User: The target is a carrier domain-containing protein from Streptomyces.

Target sequence: MAEQLIVDALVRLIVRHFEMDPAQLSADSNLQHLGLDSIALAELLVVVEEETGIEVPLTDQAMPAGPEVTLAAVADYVARFTDESTRAVLHTLAAAPADVDA

Starting nanobody, numbered sequentially along the chain: DVQLVESGGGLVQPGGSLRLSCAASGFTVSSNSMGWFRQAPGKEREFIGAIYASNGRTFYAVSVKGRFTISRDNSKNTLYLQMNSLRPEDTAVYYCAAVLSGDDDDSGWTEYWGQGTLVTVSS

A model of the two together, with the target as the first chain:
């Protein structure tokens, strides 16, 4: 599923960059409850662009904002700018081993 | 009262450097994530970089990475933006911003902005 693919990729990036417990991350995870404010979201989107080439707008009016933003909402936003070639990179990112040993 | 006052803007030639300051009052820069935004004429205000409260780490939009550096001086309660290798497309009003939770829990985050300082990069 395209949305789950993007969610999986975002989880891997969040675990690596924000050192979060992967057991606490799912599509319905609330960013504010995770302690991820609008600044942290901007960084996540910058990392997505660096890893995948998806050019996600970083304007303060376009990014998902507010206390109810979920990881699924972020994934939906990223999906709007994803195309055939960047989707292939998402598959590679989502399939990569987690950086944290179990 | 929360207040952010930017300074240091001006006219600079392409390839030049400029340092912007953002003096904060009413909150502590070390306790709140802060960022720099810019708005060129006729465009939406865009994020250019930020510093995290908890660990002091910075990050930057791809368009300015390697040219711009954010720092803070906690003893002066001031945020800085060092801009190098300036280009005409960097011409904009530059705003510092802070995102504070807490004045009104039901409204979520409160964004505070300075009045902005104009940077003009012109050959």

Advisor: Every structure and effect on binding here is a computational prediction about the interface, not a measurement.

User: Could changing the binder's Ser33 to Thr and Gly35 to Asn give it a tighter hold?

Advisor: No, a far looser hold is predicted. Both original CDR1 residues graze the target's Ile39, and the variant cannot be placed reliably on the target. The larger side chains may crowd this spot, but neither change is tested alone.

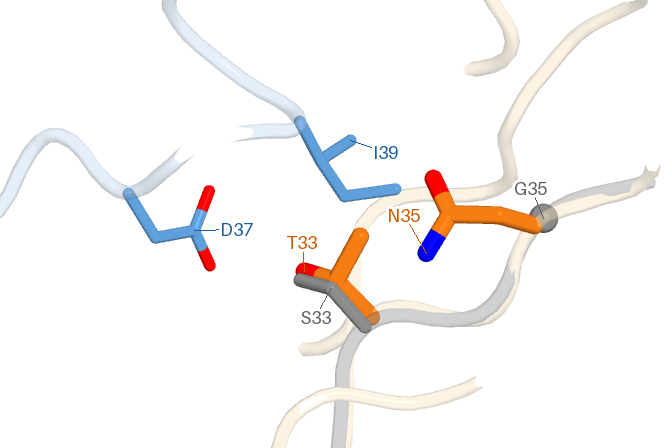
Ser33 to Thr and Gly35 to Asn are overlaid on the earlier pose, with old side chains gray, new ones orange, and target Asp37 and Ile39 blue. Dashes in these pictures mark polar contacts in a single prediction; the description keeps to bonds found in a majority of the models.

User: Up, down, or flat: how does Tyr52 to Phe affect binding?

Advisor: Down, in the prediction. Tyr52 in CDR2 rests against target Ile39 and Glu43 and hydrogen-bonds to the latter. Phe lacks the hydroxyl and only brushes Ala40 and Glu43. The binder's Phe59 also loses its packing against target Ile39, Ala42 and Val46, so the cost may reflect a wider shift in fit.

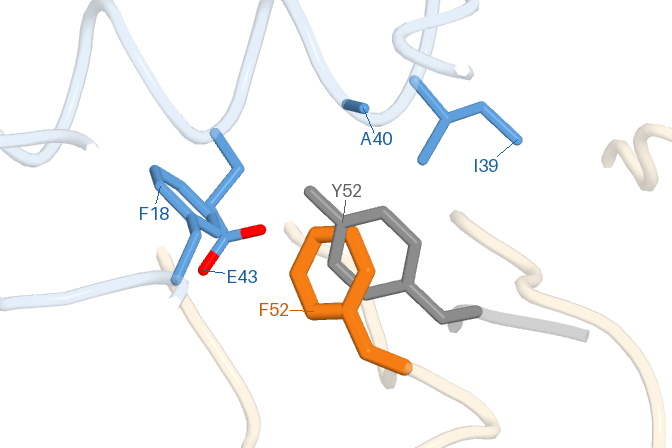
Tyr52 to Phe is shown with target Phe18, Ile39, Ala40 and Glu43.

User: Is Tyr52 to Ser predicted to improve on the incumbent?

Advisor: No, it comes out roughly equal, and the starting design stays. Ser makes no lasting contact, binder Arg57 loses its salt bridge to target Glu43, and binder Phe59 leaves Ile39 and Ala42. The contacts do not explain why this is tolerated, but Tyr52's hydrogen bond appears dispensable.

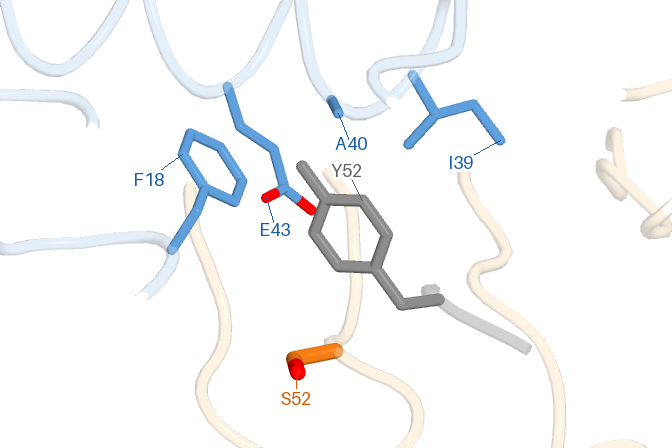
Tyr52 to Ser is shown with target Phe18, Ile39, Ala40 and Glu43.

User: Does a variant with Gly35 to Leu and Phe59 to His gain or lose affinity?

Advisor: It loses a great deal of predicted affinity. Gly35 lies just within reach of target Ile39, while Phe59 in CDR2 covers Ile39, Ala42, Glu43 and Val46 on a target helix. The variant has no dependable binding pose. Polar His may suit that largely hydrophobic patch poorly, though Leu's bulk could also matter.

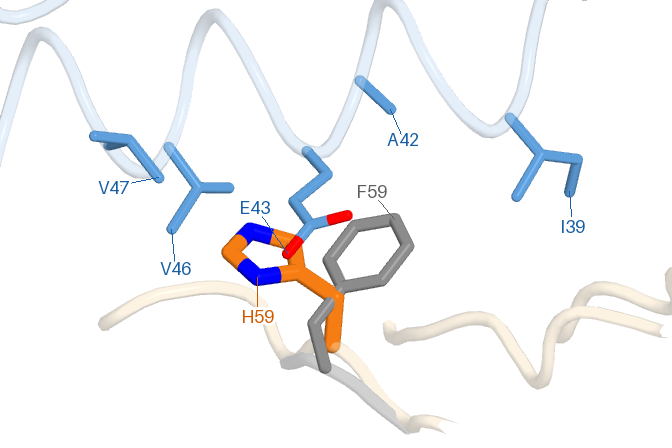
Phe59 to His is overlaid on the earlier pose beside target Ile39, Ala42, Glu43, Val46 and Val47.

User: Is it true that Tyr52 to Ile with Arg57 to Gln leaves binding unaffected?

Advisor: No, binding is expected to drop. Ile52 still leans on target Glu43 but gives up the hydrogen bond and the Ile39 contact. Neutral Gln57, also in CDR2, cannot replace the salt bridge to Glu43, and binder Phe59 slips off Ile39 and Ala42. The Ser52 variant tolerates similar losses, so these are an incomplete explanation.

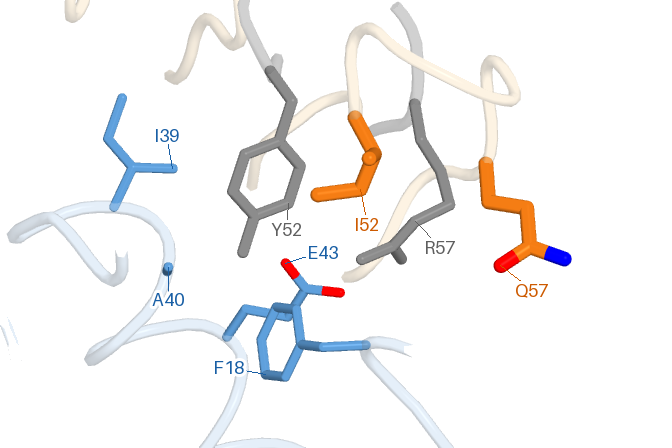
Tyr52 to Ile and Arg57 to Gln appear with target Phe18, Ile39, Ala40 and Glu43.

User: Is binding preserved with Ser30 to Gly and Met34 to Tyr?

Advisor: Preserved and improved, by prediction, so this variant becomes the incumbent. Both positions are in CDR1. Before and after, residue 30 has no stable target contact and residue 34 only skims Ile39. Binder Trp109 even loses its packing against target Asp37, so the contacts leave the gain unexplained.

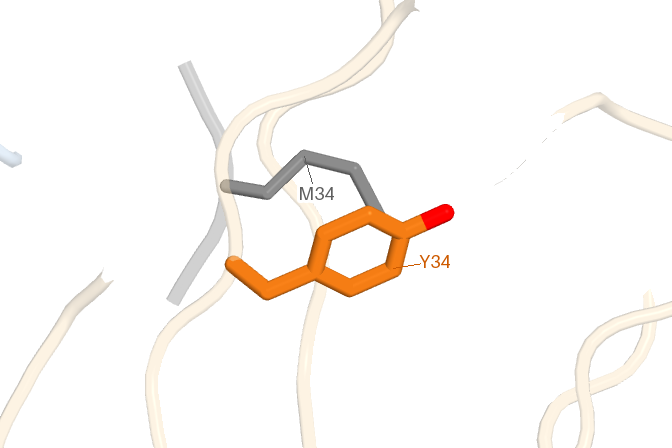
Met34 to Tyr is shown, with no target residue close enough to draw.

User: Could Ser31 to Thr and Glu111 to Leu tighten the hold?

Advisor: Yes, the modelled hold is tighter, and both changes carry forward. Residue 31 in CDR1 stays out of steady contact, while Leu111 in CDR3 lightly meets target Ser38, where Glu had no settled partner. Nearby, binder Gly108 gains a backbone-to-backbone hydrogen bond with Ser38, and Trp109 packs against target Asp37 and Leu41. Removing a negative charge may help CDR3 settle on this acidic target, though neither change is isolated.

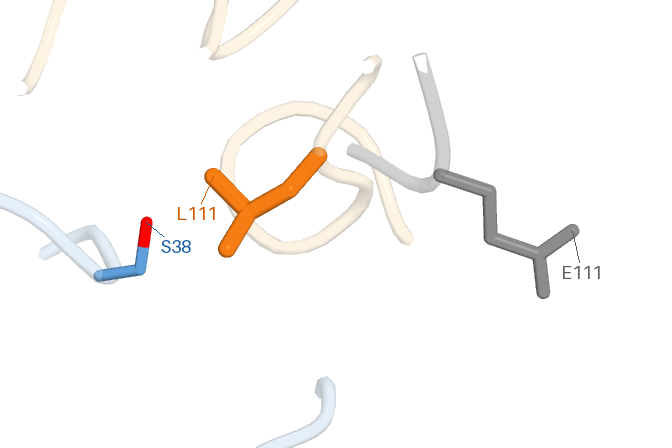
Glu111 to Leu appears beside target Ser38, with the old binder overlaid on the new pose.

User: Up, down, or flat: what does Tyr34 to His do to binding?

Advisor: Sharply down, as computed, so Tyr34 stays. Either ring only grazes target Ile39, but with His the binder's Gly108 loses its hydrogen bonding to target Ser38. Tyr34 may therefore act indirectly, supporting the position of CDR3.

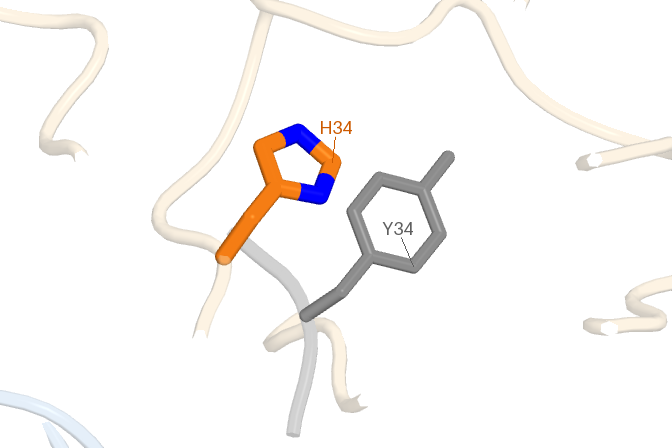
Tyr34 to His is shown, with no target residue close enough to draw.

User: Is Ser54 to Arg an improvement on the incumbent?

Advisor: No, predicted binding is roughly equal, and Ser54 is kept. Neither residue at this CDR2 position engages the target consistently, so the added positive charge apparently finds no partner.

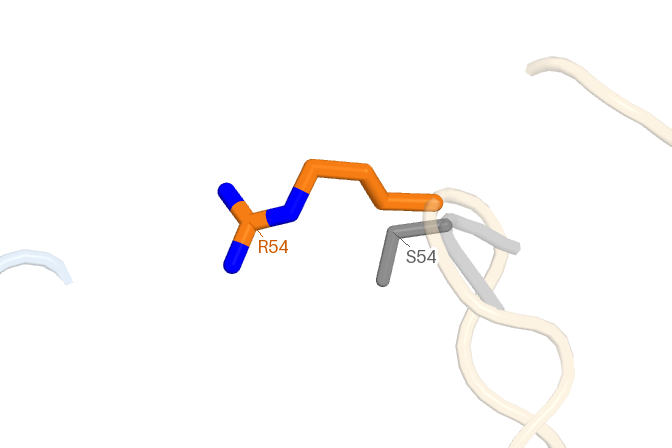
Ser54 to Arg is shown, with no target residue close enough to draw.

User: Explain whether Phe59 to Met gains or loses affinity.

Advisor: It loses predicted affinity by a wide margin. Met keeps target Glu43 and Val46 but releases Ile39 and Ala42. The binder's Ala50 and Tyr52 also come off Ile39, and its Glu46 off Thr59. New contacts from binder Ser33, Phe47 and Arg57 to target Asp37, Val46 and His17, respectively, do not compensate. Hydrophobicity alone seems insufficient here, and the broad, flat ring probably matters.

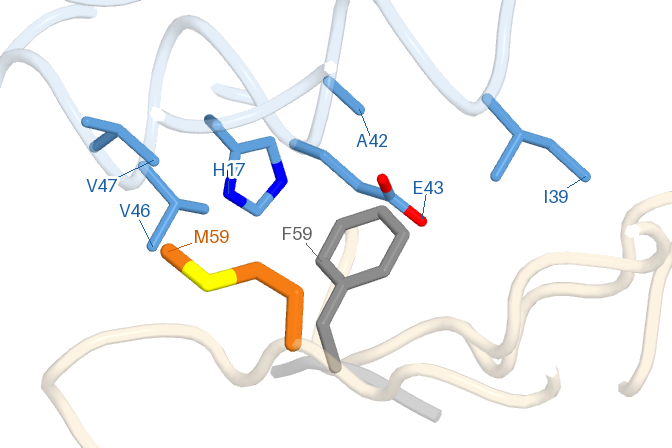
Phe59 to Met appears with target His17, Ile39, Ala42, Glu43, Val46 and Val47.

User: Would Leu111 to Tyr leave binding unaffected?

Advisor: No, binding is predicted to rise, and Tyr111 joins the incumbent. Where Leu only brushes target Ser38, Tyr packs against it and forms a hydrogen bond. A ring bearing a hydroxyl plausibly suits this small polar residue, outweighing the lost contact between binder Glu46 and target Thr59.

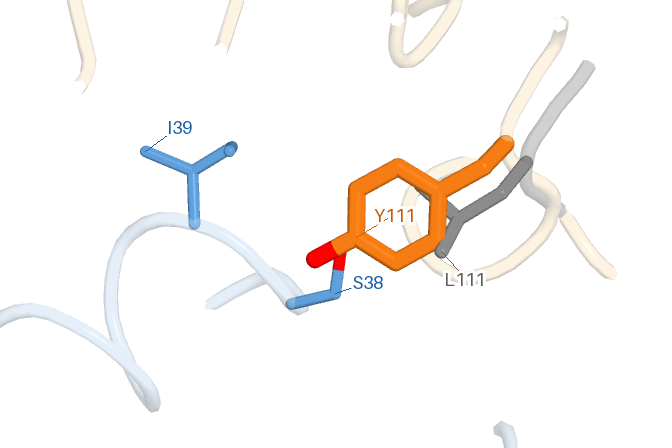
Leu111 to Tyr is shown with target Ser38 and Ile39.

User: Is binding preserved with Arg57 to Asn and Phe59 to Ile?

Advisor: No, modelled binding is reduced. Asn57 loses the salt bridge to target Glu43, and Ile59 reaches Glu43 and Val46 but no longer Ile39 or Ala42. Binder Ser33 picks up packing against Ile39 without making up the difference. The shrunken footprint resembles that of Met59, although either change could contribute.

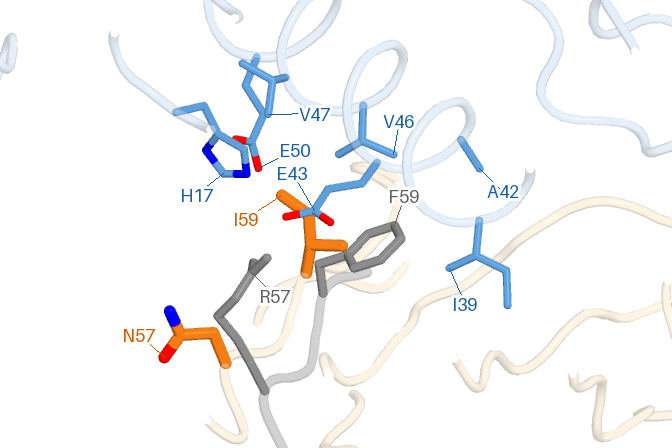
Arg57 to Asn and Phe59 to Ile appear with target His17, Ile39, Ala42, Glu43, Val46, Val47 and Glu50.

User: Could Tyr52 to Trp and Asp105 to Lys give a tighter hold?

Advisor: No, a looser hold is expected. Trp52 retains the packing against target Ile39 and the hydrogen bond to Glu43, and adds Ala40. In CDR3, Asp105 skims target Gln32 and Pro67, whereas Lys105 makes a backbone hydrogen bond to Gln32. However, binder Trp109 loses its own bond to Gln32, and Phe59 leaves target Val46. The local gains may come at the expense of more useful contacts.

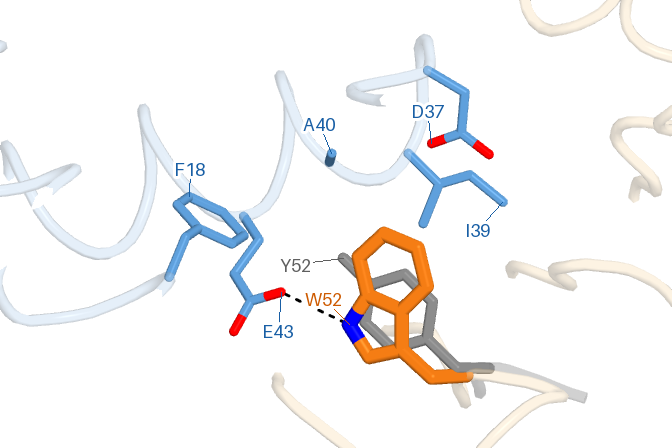
Tyr52 to Trp is shown with target Phe18, Asp37, Ile39, Ala40 and Glu43.

User: Up, down, or flat for Phe59 to Met with Trp109 to Tyr?

Advisor: Far down, in the prediction. The incumbent's Trp109 in CDR3 nestles against target Leu31, Asp37, Ser38, Leu41 and the Ala65 to Pro67 loop, and hydrogen-bonds to Gln32. With both it and the helix-covering Phe59 replaced, no trustworthy pose emerges. Met59 is already very costly alone, so the effect of Tyr109 remains unknown.

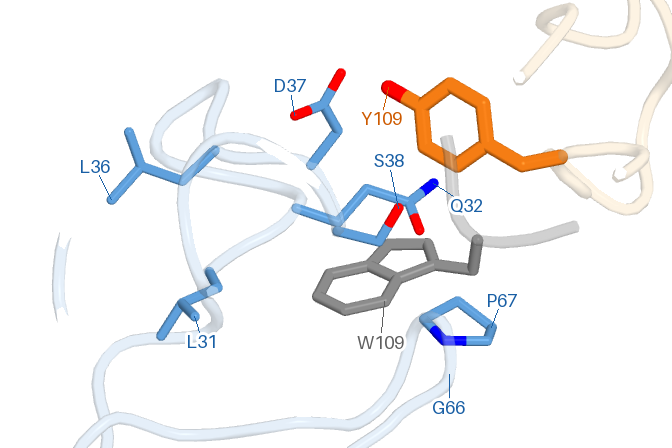
Trp109 to Tyr is overlaid on the earlier pose among target Leu31, Gln32, Leu36, Asp37, Ser38, Gly66 and Pro67.

User: Does Tyr52 to Glu with Phe59 to His improve on the incumbent?

Advisor: No, it is a large predicted step backward. Both original rings contact target Ile39 and Glu43, while the variant's placement is too uncertain to assign contacts. Glu52 might repel Glu43, and His59 might fit the hydrophobic patch poorly, but their effects cannot be separated.

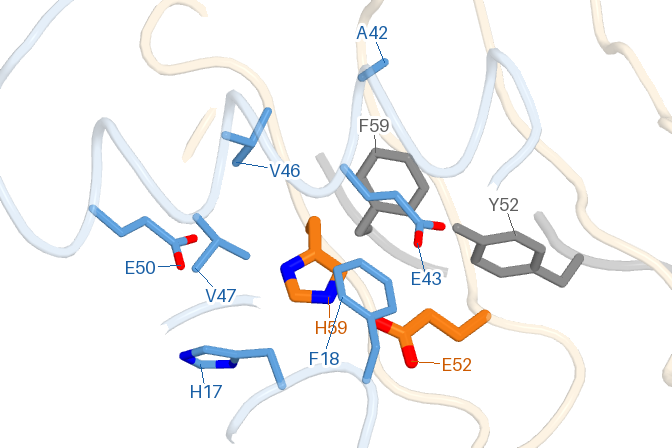
Tyr52 to Glu and Phe59 to His are overlaid on the earlier pose with target His17, Phe18, Ala42, Glu43, Val46, Val47 and Glu50.

User: Does Ser33 to Ile with Phe59 to Arg gain or lose affinity?

Advisor: It loses heavily in computed affinity. Ser33 sits lightly against target Asp37 and Ile39, and Phe59 covers the helix, but their replacements yield no reliable complex. Bulk at 33 or a charge on the hydrophobic patch could be responsible, even with target Glu43 nearby.

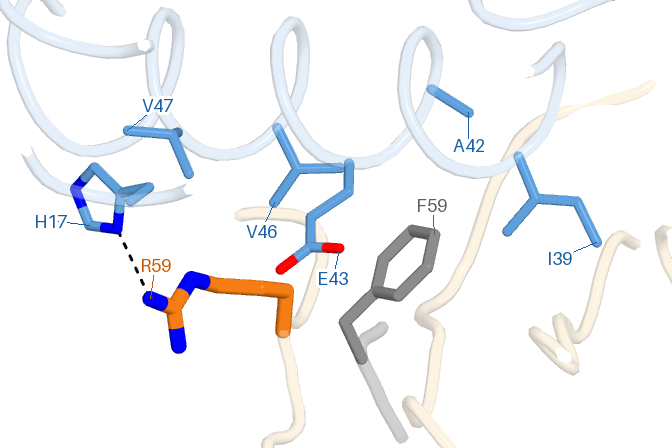
Phe59 to Arg is overlaid on the earlier pose with target His17, Ile39, Ala42, Glu43, Val46 and Val47.

User: Which design is best overall?

Advisor: The one carrying Ser30 to Gly, Ser31 to Thr, Met34 to Tyr and Glu111 to Tyr. It is predicted to bind far better than the start, with a confidently modelled interface.

Its sequence is: DVQLVESGGGLVQPGGSLRLSCAASGFTVGTNSYGWFRQAPGKEREFIGAIYASNGRTFYAVSVKGRFTISRDNSKNTLYLQMNSLRPEDTAVYYCAAVLSGDDDDSGWTYYWGQGTLVTVSS

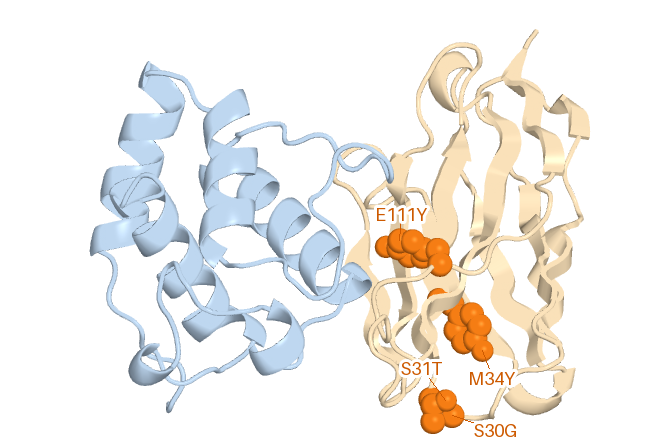
The whole final complex shows the target in pale blue and the binder in pale orange, with side chains that differ from the start as orange spheres.

User: What does this target want from a binder?

Advisor: The predictions favor Phe at binder position 59, covering the target helix from Ile39 to Val46, with binder Ala50, Tyr52 and Val99 also gathered around Ile39. Tyr52 and Arg57 supply polar partners for target Glu43, although Ser is tolerated at 52.

In CDR3, the favored design spreads Trp109 between target Leu31, Leu41 and the Pro67 loop, and meets target Ser38 with the Gly108 backbone and Tyr111, which outperforms Leu. In CDR1, Tyr34 is strongly preferred over His despite little direct contact.

The framework contributes too, though no variant changes it. Binder Glu44 hydrogen-bonds to target Thr59, Arg45 and Lys65 form salt bridges with target Asp60 and Glu50, and Phe47 lies against target Ala42 and Leu58.

The predictions argue against replacing Phe59, putting Phe at 52, or disturbing the bonds to Ser38. Larger residues at 33 or 35 and neutral ones at 57 also fare poorly, but appear only in paired changes, so those cautions are less certain.